Scientist: A lone glutamate is the only acidic residue at this site on the prepilin peptidase-dependent pilin of Enterobacterales, and our nanobody's framework rests against it. Both chains are numbered sequentially, without an antibody scheme.

Target: AILSAIGIPAYQRYIQKAAMTDMLQTMAPYKLAVELCVLDEGAPTGCEAGSKGIPTSGTSRYVSGVKVAKGVITLTGTQTLQGLAVALTPKANADGLTRWSRLCSSENATLVEVCQIL

Starting nanobody: QVQLVESGGGLVQPGGSLRLSCAASGSINGLNIRGWYRQAPGKQRELVAHIFPNGATYYADSVKGRFTISRDNAKNTVYLQMNSLKPEDTAVYYCNETYKDDPDDDPDSGPQYYSWGQGTQVTVSS

The two are predicted to dock like this:
């Protein structure tokens, strides 16, 4: 058995990183679909869940919900990611490629730190 | 730098309504997540609601259908309309903003910042 008092911070960080990996995997198809939608439409304003190849909704082990409106991808966490809110906002680049602005909100500073690293 | 001031708290009877306001000063509009949290005595602070840059909203299950978060960008103010209040809604309510100083900063590597209000007390008691 592991000495739980010494190992708890490292184990917690491991679990948080695994949960963030699940979040990234859950976000990936939404990001791709929005990028394609922006390319086709010339702007993110018409890029909505359920249209233009954008999935309608999604959940995973650690993601309680995903929404897309006006090209902005929003998600909330559950379990290990409880209280985490993430917004991915598409930004137009001068050469027409989509860039993403990420905001990570939680009262749990550790979740925010891990979210910002990704 | 963003400063947040909550108002609108008070004492109400069960079944009553309150509207909380969260005025922001120094805010850079557009790329922010605004929200409400609450902390009851002896409990940890918990999420109540978020409003996202595109207007999307999320609510804690315990308040769905009773609370509505909204935003007035002209006044830089976020509201929490609380209807059908219950004794378990008694708490100090805090507003929060997560934002970036320069909305044109590199989105993958730019720093983000937080502001928390000082809180406003809501008490639901007969």

Colleague: The nanobody's loops lie across the neighboring strands. All structures and outcomes here are computed, and none is backed by experiment.

Scientist: What does Y99V/K100P/S109G do in CDR3?

Colleague: Y99 grazes target L103, K100 rests against it, and S109 has no stable partner. The variant is predicted to impair binding. P100 still meets L103, while binder Y114 moves from target V112 to S105 and S106. Proline may constrain the loop, but its effect isn't isolated.

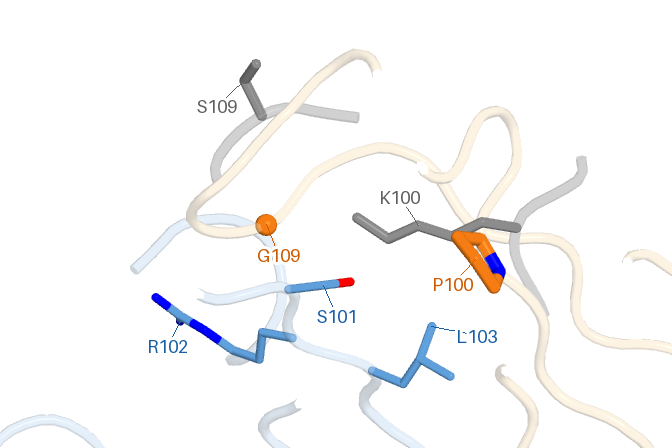
K100P and S109G near target S101, R102 and L103, with old side chains gray, new ones orange and target residues blue. Each close-up shows one of several predicted models, with close polar atoms joined by dashes; only those that persist from model to model count as bonds in the text.

Scientist: And S109G alone?

Colleague: S109 has no lasting contact to give up, and the prediction is essentially unchanged. Glycine finds no partner either, though binder Y58 loses its hydrogen bond to the target's K67 backbone.

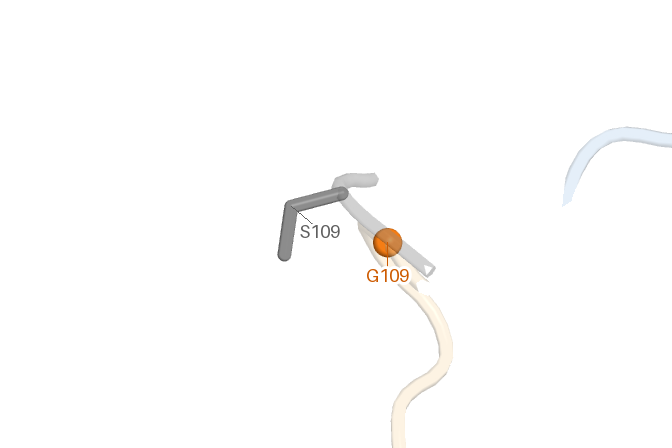
S109G, with no target residue close enough to draw.

Scientist: What about Y99E/D104G/Y114W?

Colleague: Y99 brushes target L103, D104 forms a salt bridge with target K91, and Y114 bonds to the target's C104 backbone and touches V112. This comes out about level. The bridge and bond disappear while W114 keeps the V112 contact, suggesting neither polar link is essential.

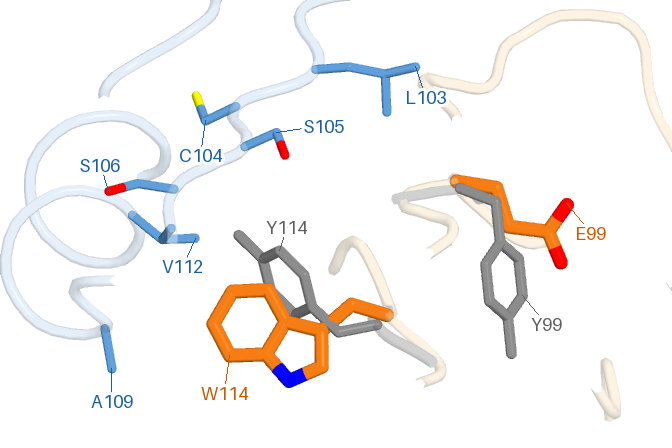
Y114W and Y99E near target L103, C104 and V112.

Scientist: How does T98I fare?

Colleague: T98, in CDR3, sits against target S105 and hydrogen-bonds to it. Isoleucine is predicted to impair binding severely, leaving no reliable model of the complex. It replaces the hydroxyl with a larger hydrocarbon group, probably a poor match for serine.

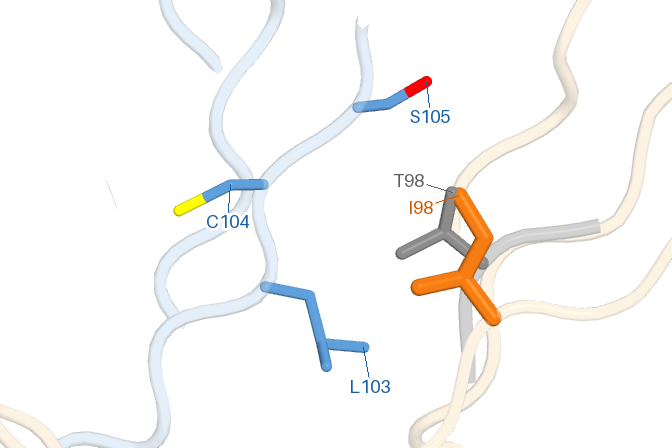
T98I beside target L103, C104 and S105.

Scientist: And P107D, further along that loop?

Colleague: P107 lies against target R99 and S101. Predicted binding holds steady. Aspartate only skims target W100, but binder D108 gains a salt bridge to target R102, which may offset the lost packing.

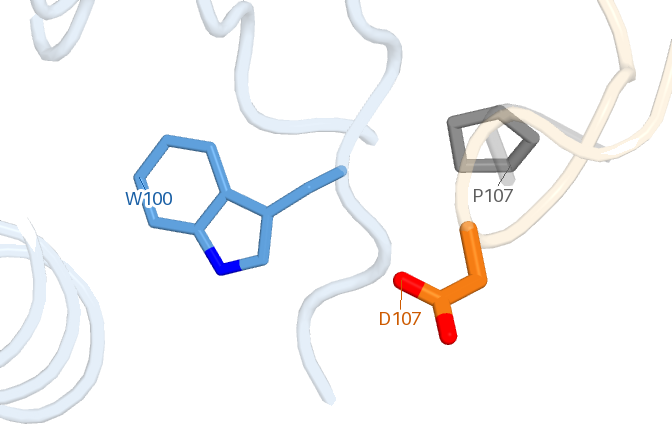
P107D near target W100, with the old binder laid onto the new pose.

Scientist: What happens with F52V in CDR2?

Colleague: F52 covers target T74, A85 and A87. The variant comes out behind in the prediction. Valine reaches only T74, binder Y58 loses its bonds to the target backbone, and binder T98 loses its packing against target S105. These small target side chains seem to need a broad ring over them.

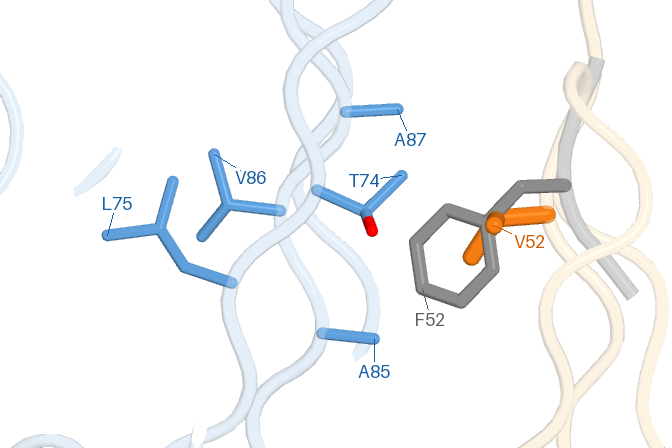
F52V facing target T74, A85 and A87.

Scientist: And L31V/I33V/F52Y?

Colleague: In CDR1, L31 touches target T89, and I33 meets target A87, L103 and S105, beside the patch under F52. This falls far behind in the prediction, with no dependable bound arrangement. Shorter side chains or the added hydroxyl could spoil the fit, but their effects can't be separated.

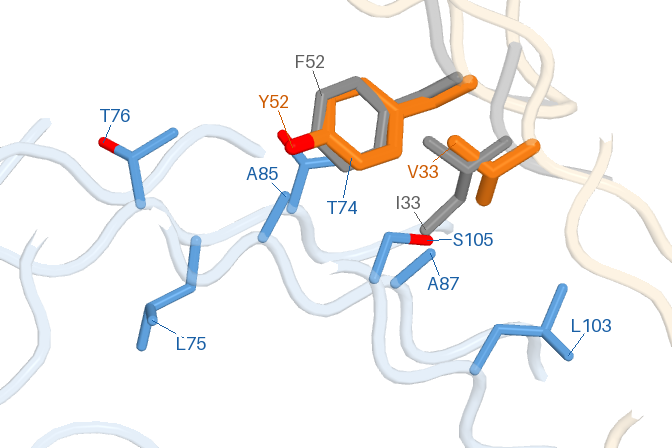
F52Y and I33V near target T74, A85, A87 and L103.

Scientist: What does P103N do?

Colleague: The backbone of P103, in CDR3, hydrogen-bonds to target K91. The prediction hardly moves. Asparagine makes no lasting contact and binder Y114 leaves target V112, so both contacts look dispensable.

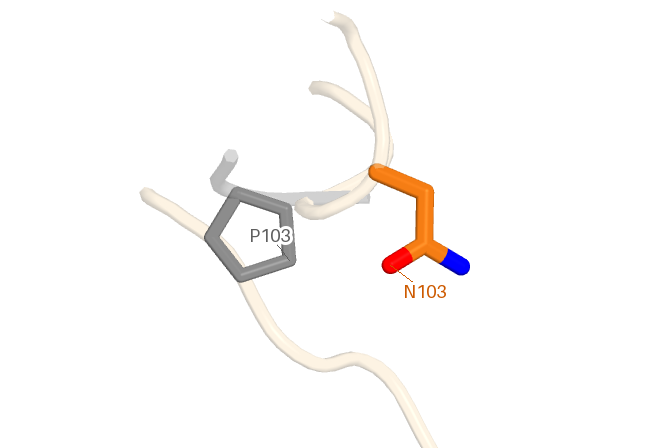
P103N, with the old binder laid onto the new pose and no target residue within drawing range.

Scientist: Still from the starting sequence, what about L31N/A56V/Y58V?

Colleague: L31 meets target T89. In CDR2, A56 grazes target T74, while Y58 spans target K67, T74, L75 and T76, hydrogen-bonding to K67 and T74. The combination is predicted to improve binding and becomes the best design so far. N31 bonds to target T89 and S101, V56 leans on target K67, V58 keeps only T76, and binder T98 gains target L103. The new bonds and packing may outweigh the lost tyrosine, though no single substitution can take the credit.

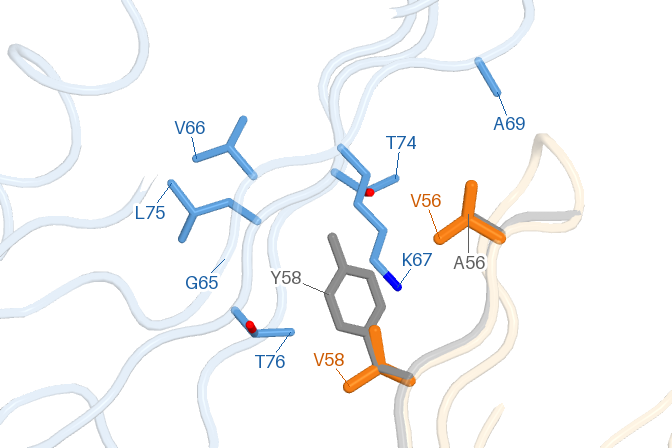
Y58V and A56V near target K67, T74 and T76.

Scientist: With those carried forward, how does N54D/Y99V/S109G compare?

Colleague: N54, in CDR2, nestles against target A69 and V72 and bonds to their backbone. Y99 grazes target L103, and S109 is free. Predicted binding drops sharply. D54 stays in place without those bonds, while the other positions gain nothing. Aspartate lacks the amide donor that backbone carbonyls need, a plausible cause.

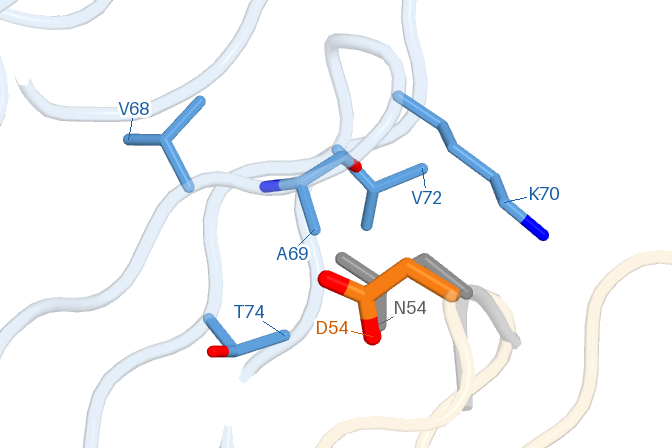
N54D beside target A69, K70 and V72.

Scientist: And N54Y/N96H/K100V?

Colleague: N54 holds those backbone bonds, N96 brushes target S105, and K100 bonds to the target's R102 backbone and lies on L103. The variant comes out far behind in the prediction. Y54 touches target K70 and V72 without hydrogen bonds, H96 and V100 make only glancing contact, and binder P53 leaves target A87. Lost backbone bonding in both loops may be responsible.

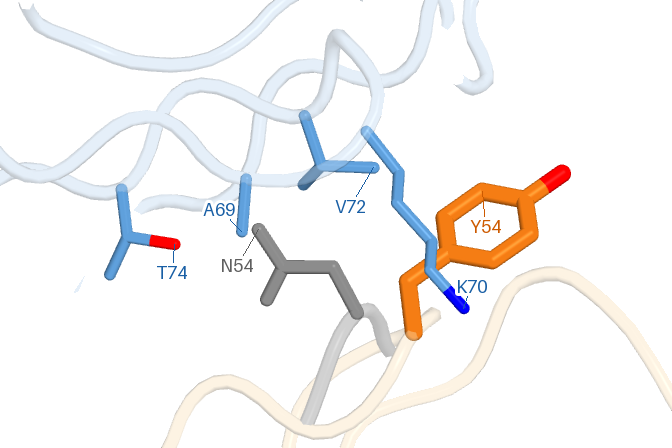
N54Y beside target A69, K70 and V72.

Scientist: What about Y99V by itself?

Colleague: Y99 only skims target L103. Valine comes out ahead in the prediction and joins the best design so far. It also just skims L103, so its own contacts don't explain the gain. Binder I33 now reaches target A85, and binder D102 and D108 engage target S101, although binder N31 loses its bond to target T89 and binder P107 leaves target W100. The loop perhaps settles differently.

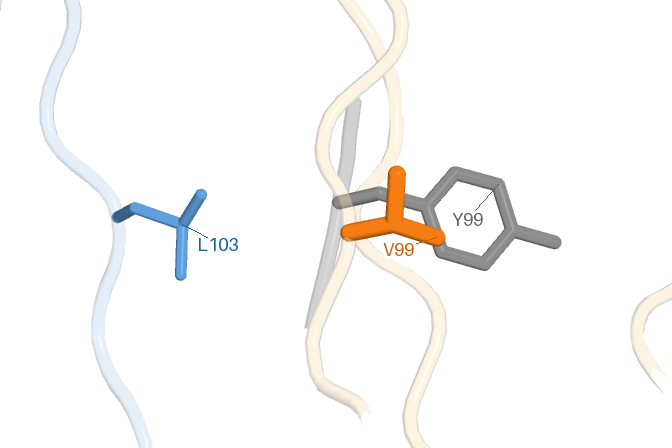
Y99V near target L103.

Scientist: From there, what does N54D/P111K/Y114T do?

Colleague: N54 bonds to the backbone of target A69 and V72, while P111 and Y114 have no stable partners in this design. The variant is predicted to impair binding greatly. D54 loses the bonds, K111 and T114 remain unengaged, and framework R45 loses a salt bridge to target E107, the lone glutamate. The missing amide is again a suspect.

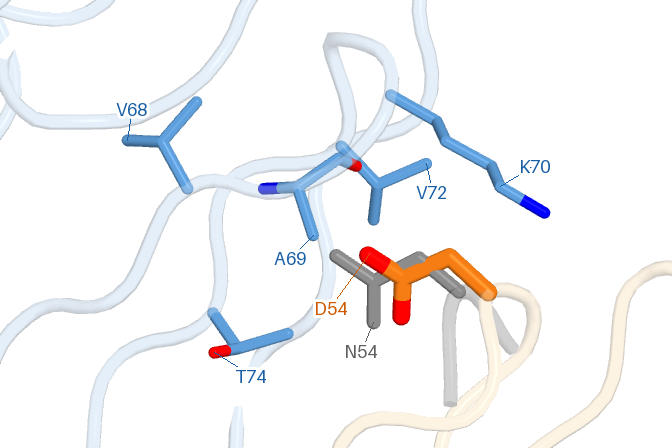
N54D near target A69, V72 and T74.

Scientist: How about V56Q/T98M/K100W?

Colleague: V56 rests on target K67, T98 touches target L103 and bonds to S105, and K100 bonds to the target's R102 backbone. Predicted binding is much poorer, and no trustworthy complex emerges. As with T98I, a larger side chain replaces the hydroxyl-bearing one, though the other substitutions may contribute.

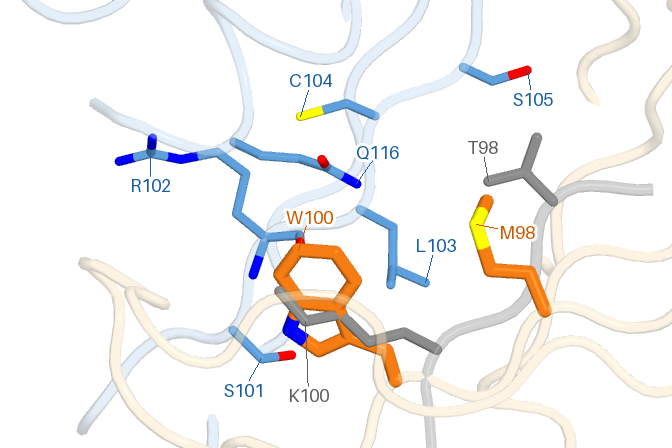
K100W and T98M near target R102, L103 and S105.

Scientist: And I33T/D102S/D106R?

Colleague: I33 contacts target A85, L103 and S105, D102 bonds to target S101, and D106 grazes target R99. The prediction puts this far behind. The nanobody shifts, T33 scarcely reaches L103, and S102 and R106 find no steady partners. Binder R45, H50 and P53 lose contacts too, despite some gains elsewhere. A smaller, polar residue at 33 may undermine the hydrophobic packing.

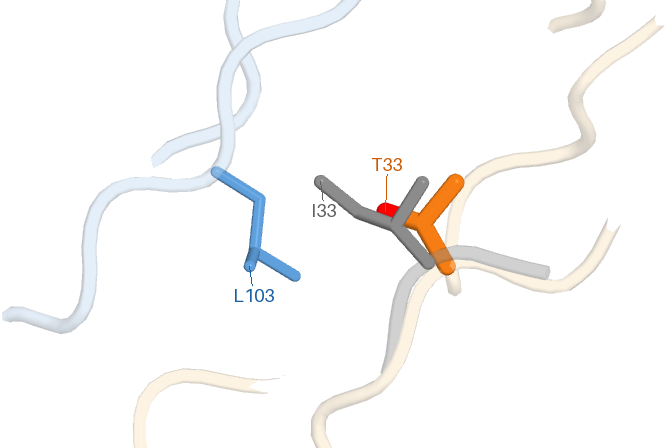
I33T near target L103, with the old binder laid onto the new pose.

Scientist: What happens with F52H/K100Q/D108I?

Colleague: F52 covers target T74 and A85, K100 and D108 bond to the target's R102 backbone, and D108 also touches target S101. A large loss of binding is predicted, with no credible placement of the nanobody. A more polar ring, disrupted CDR3 bonds or both could explain it.

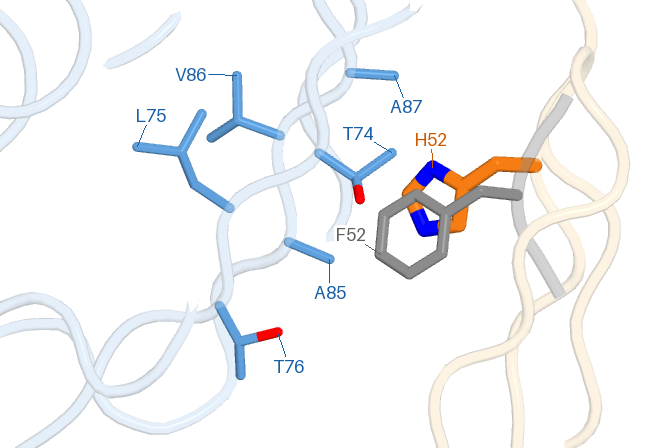
F52H facing target T74, A85 and A87.

Scientist: And N54D on its own?

Colleague: N54 again starts bonded to the backbone of target A69 and V72. This substitution alone is predicted to impair binding severely. Aspartate keeps the packing but loses the bonds, and the bridge from binder R45 to target E107 goes too. Since the side chains are similar in size, swapping a neutral donor for a negative charge is the likely cause.

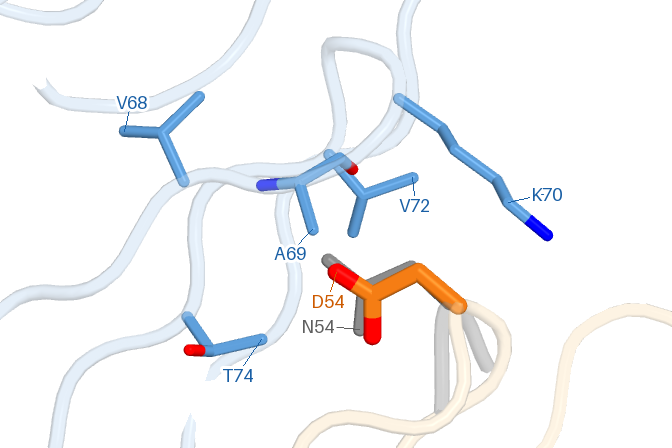
N54D alongside target A69 and V72.

Scientist: Which design is best overall?

Colleague: The one carrying L31N/A56V/Y58V/Y99V, which comes out far ahead of the start in the prediction, with a confidently modelled interface.

Its sequence: QVQLVESGGGLVQPGGSLRLSCAASGSINGNNIRGWYRQAPGKQRELVAHIFPNGVTVYADSVKGRFTISRDNAKNTVYLQMNSLKPEDTAVYYCNETVKDDPDDDPDSGPQYYSWGQGTQVTVSS

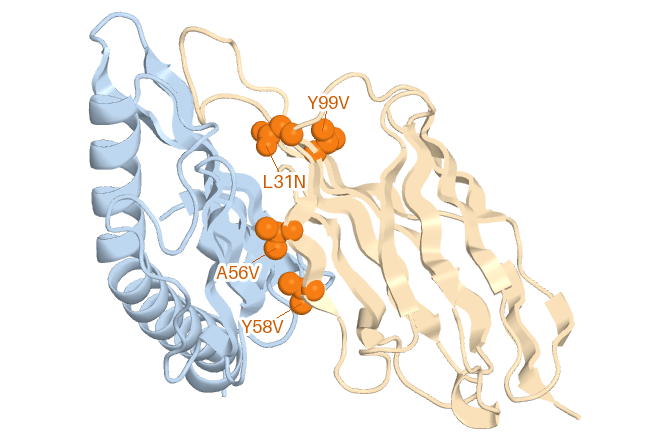
The whole final complex, with the target pale blue, the binder pale orange and the side chains of L31N/A56V/Y58V/Y99V as orange spheres.

Scientist: So what does this target want from a binder?

Colleague: The predictions favor hydrogen bonds arranged around a hydrophobic patch. The clearest cases are asparagine at binder 54 for the backbone of target A69 and V72, threonine at 98 for target S105, and phenylalanine at 52 over target T74 and A85. Combined substitutions suggest, less firmly, keeping binder I33 against target L103 and binder K100 and D108 on the target's R102 backbone. Framework R45 pairs with target E107, though no variant changes it.

They also favor binder N31, V56 and V58 as a set, with V99 added, while positions 103, 104, 107, 109 and 114 tolerate the changes seen in the variants that match the start. They argue against aspartate at 54, a bulkier nonpolar residue at 98, and shrinking the ring at 52 to valine.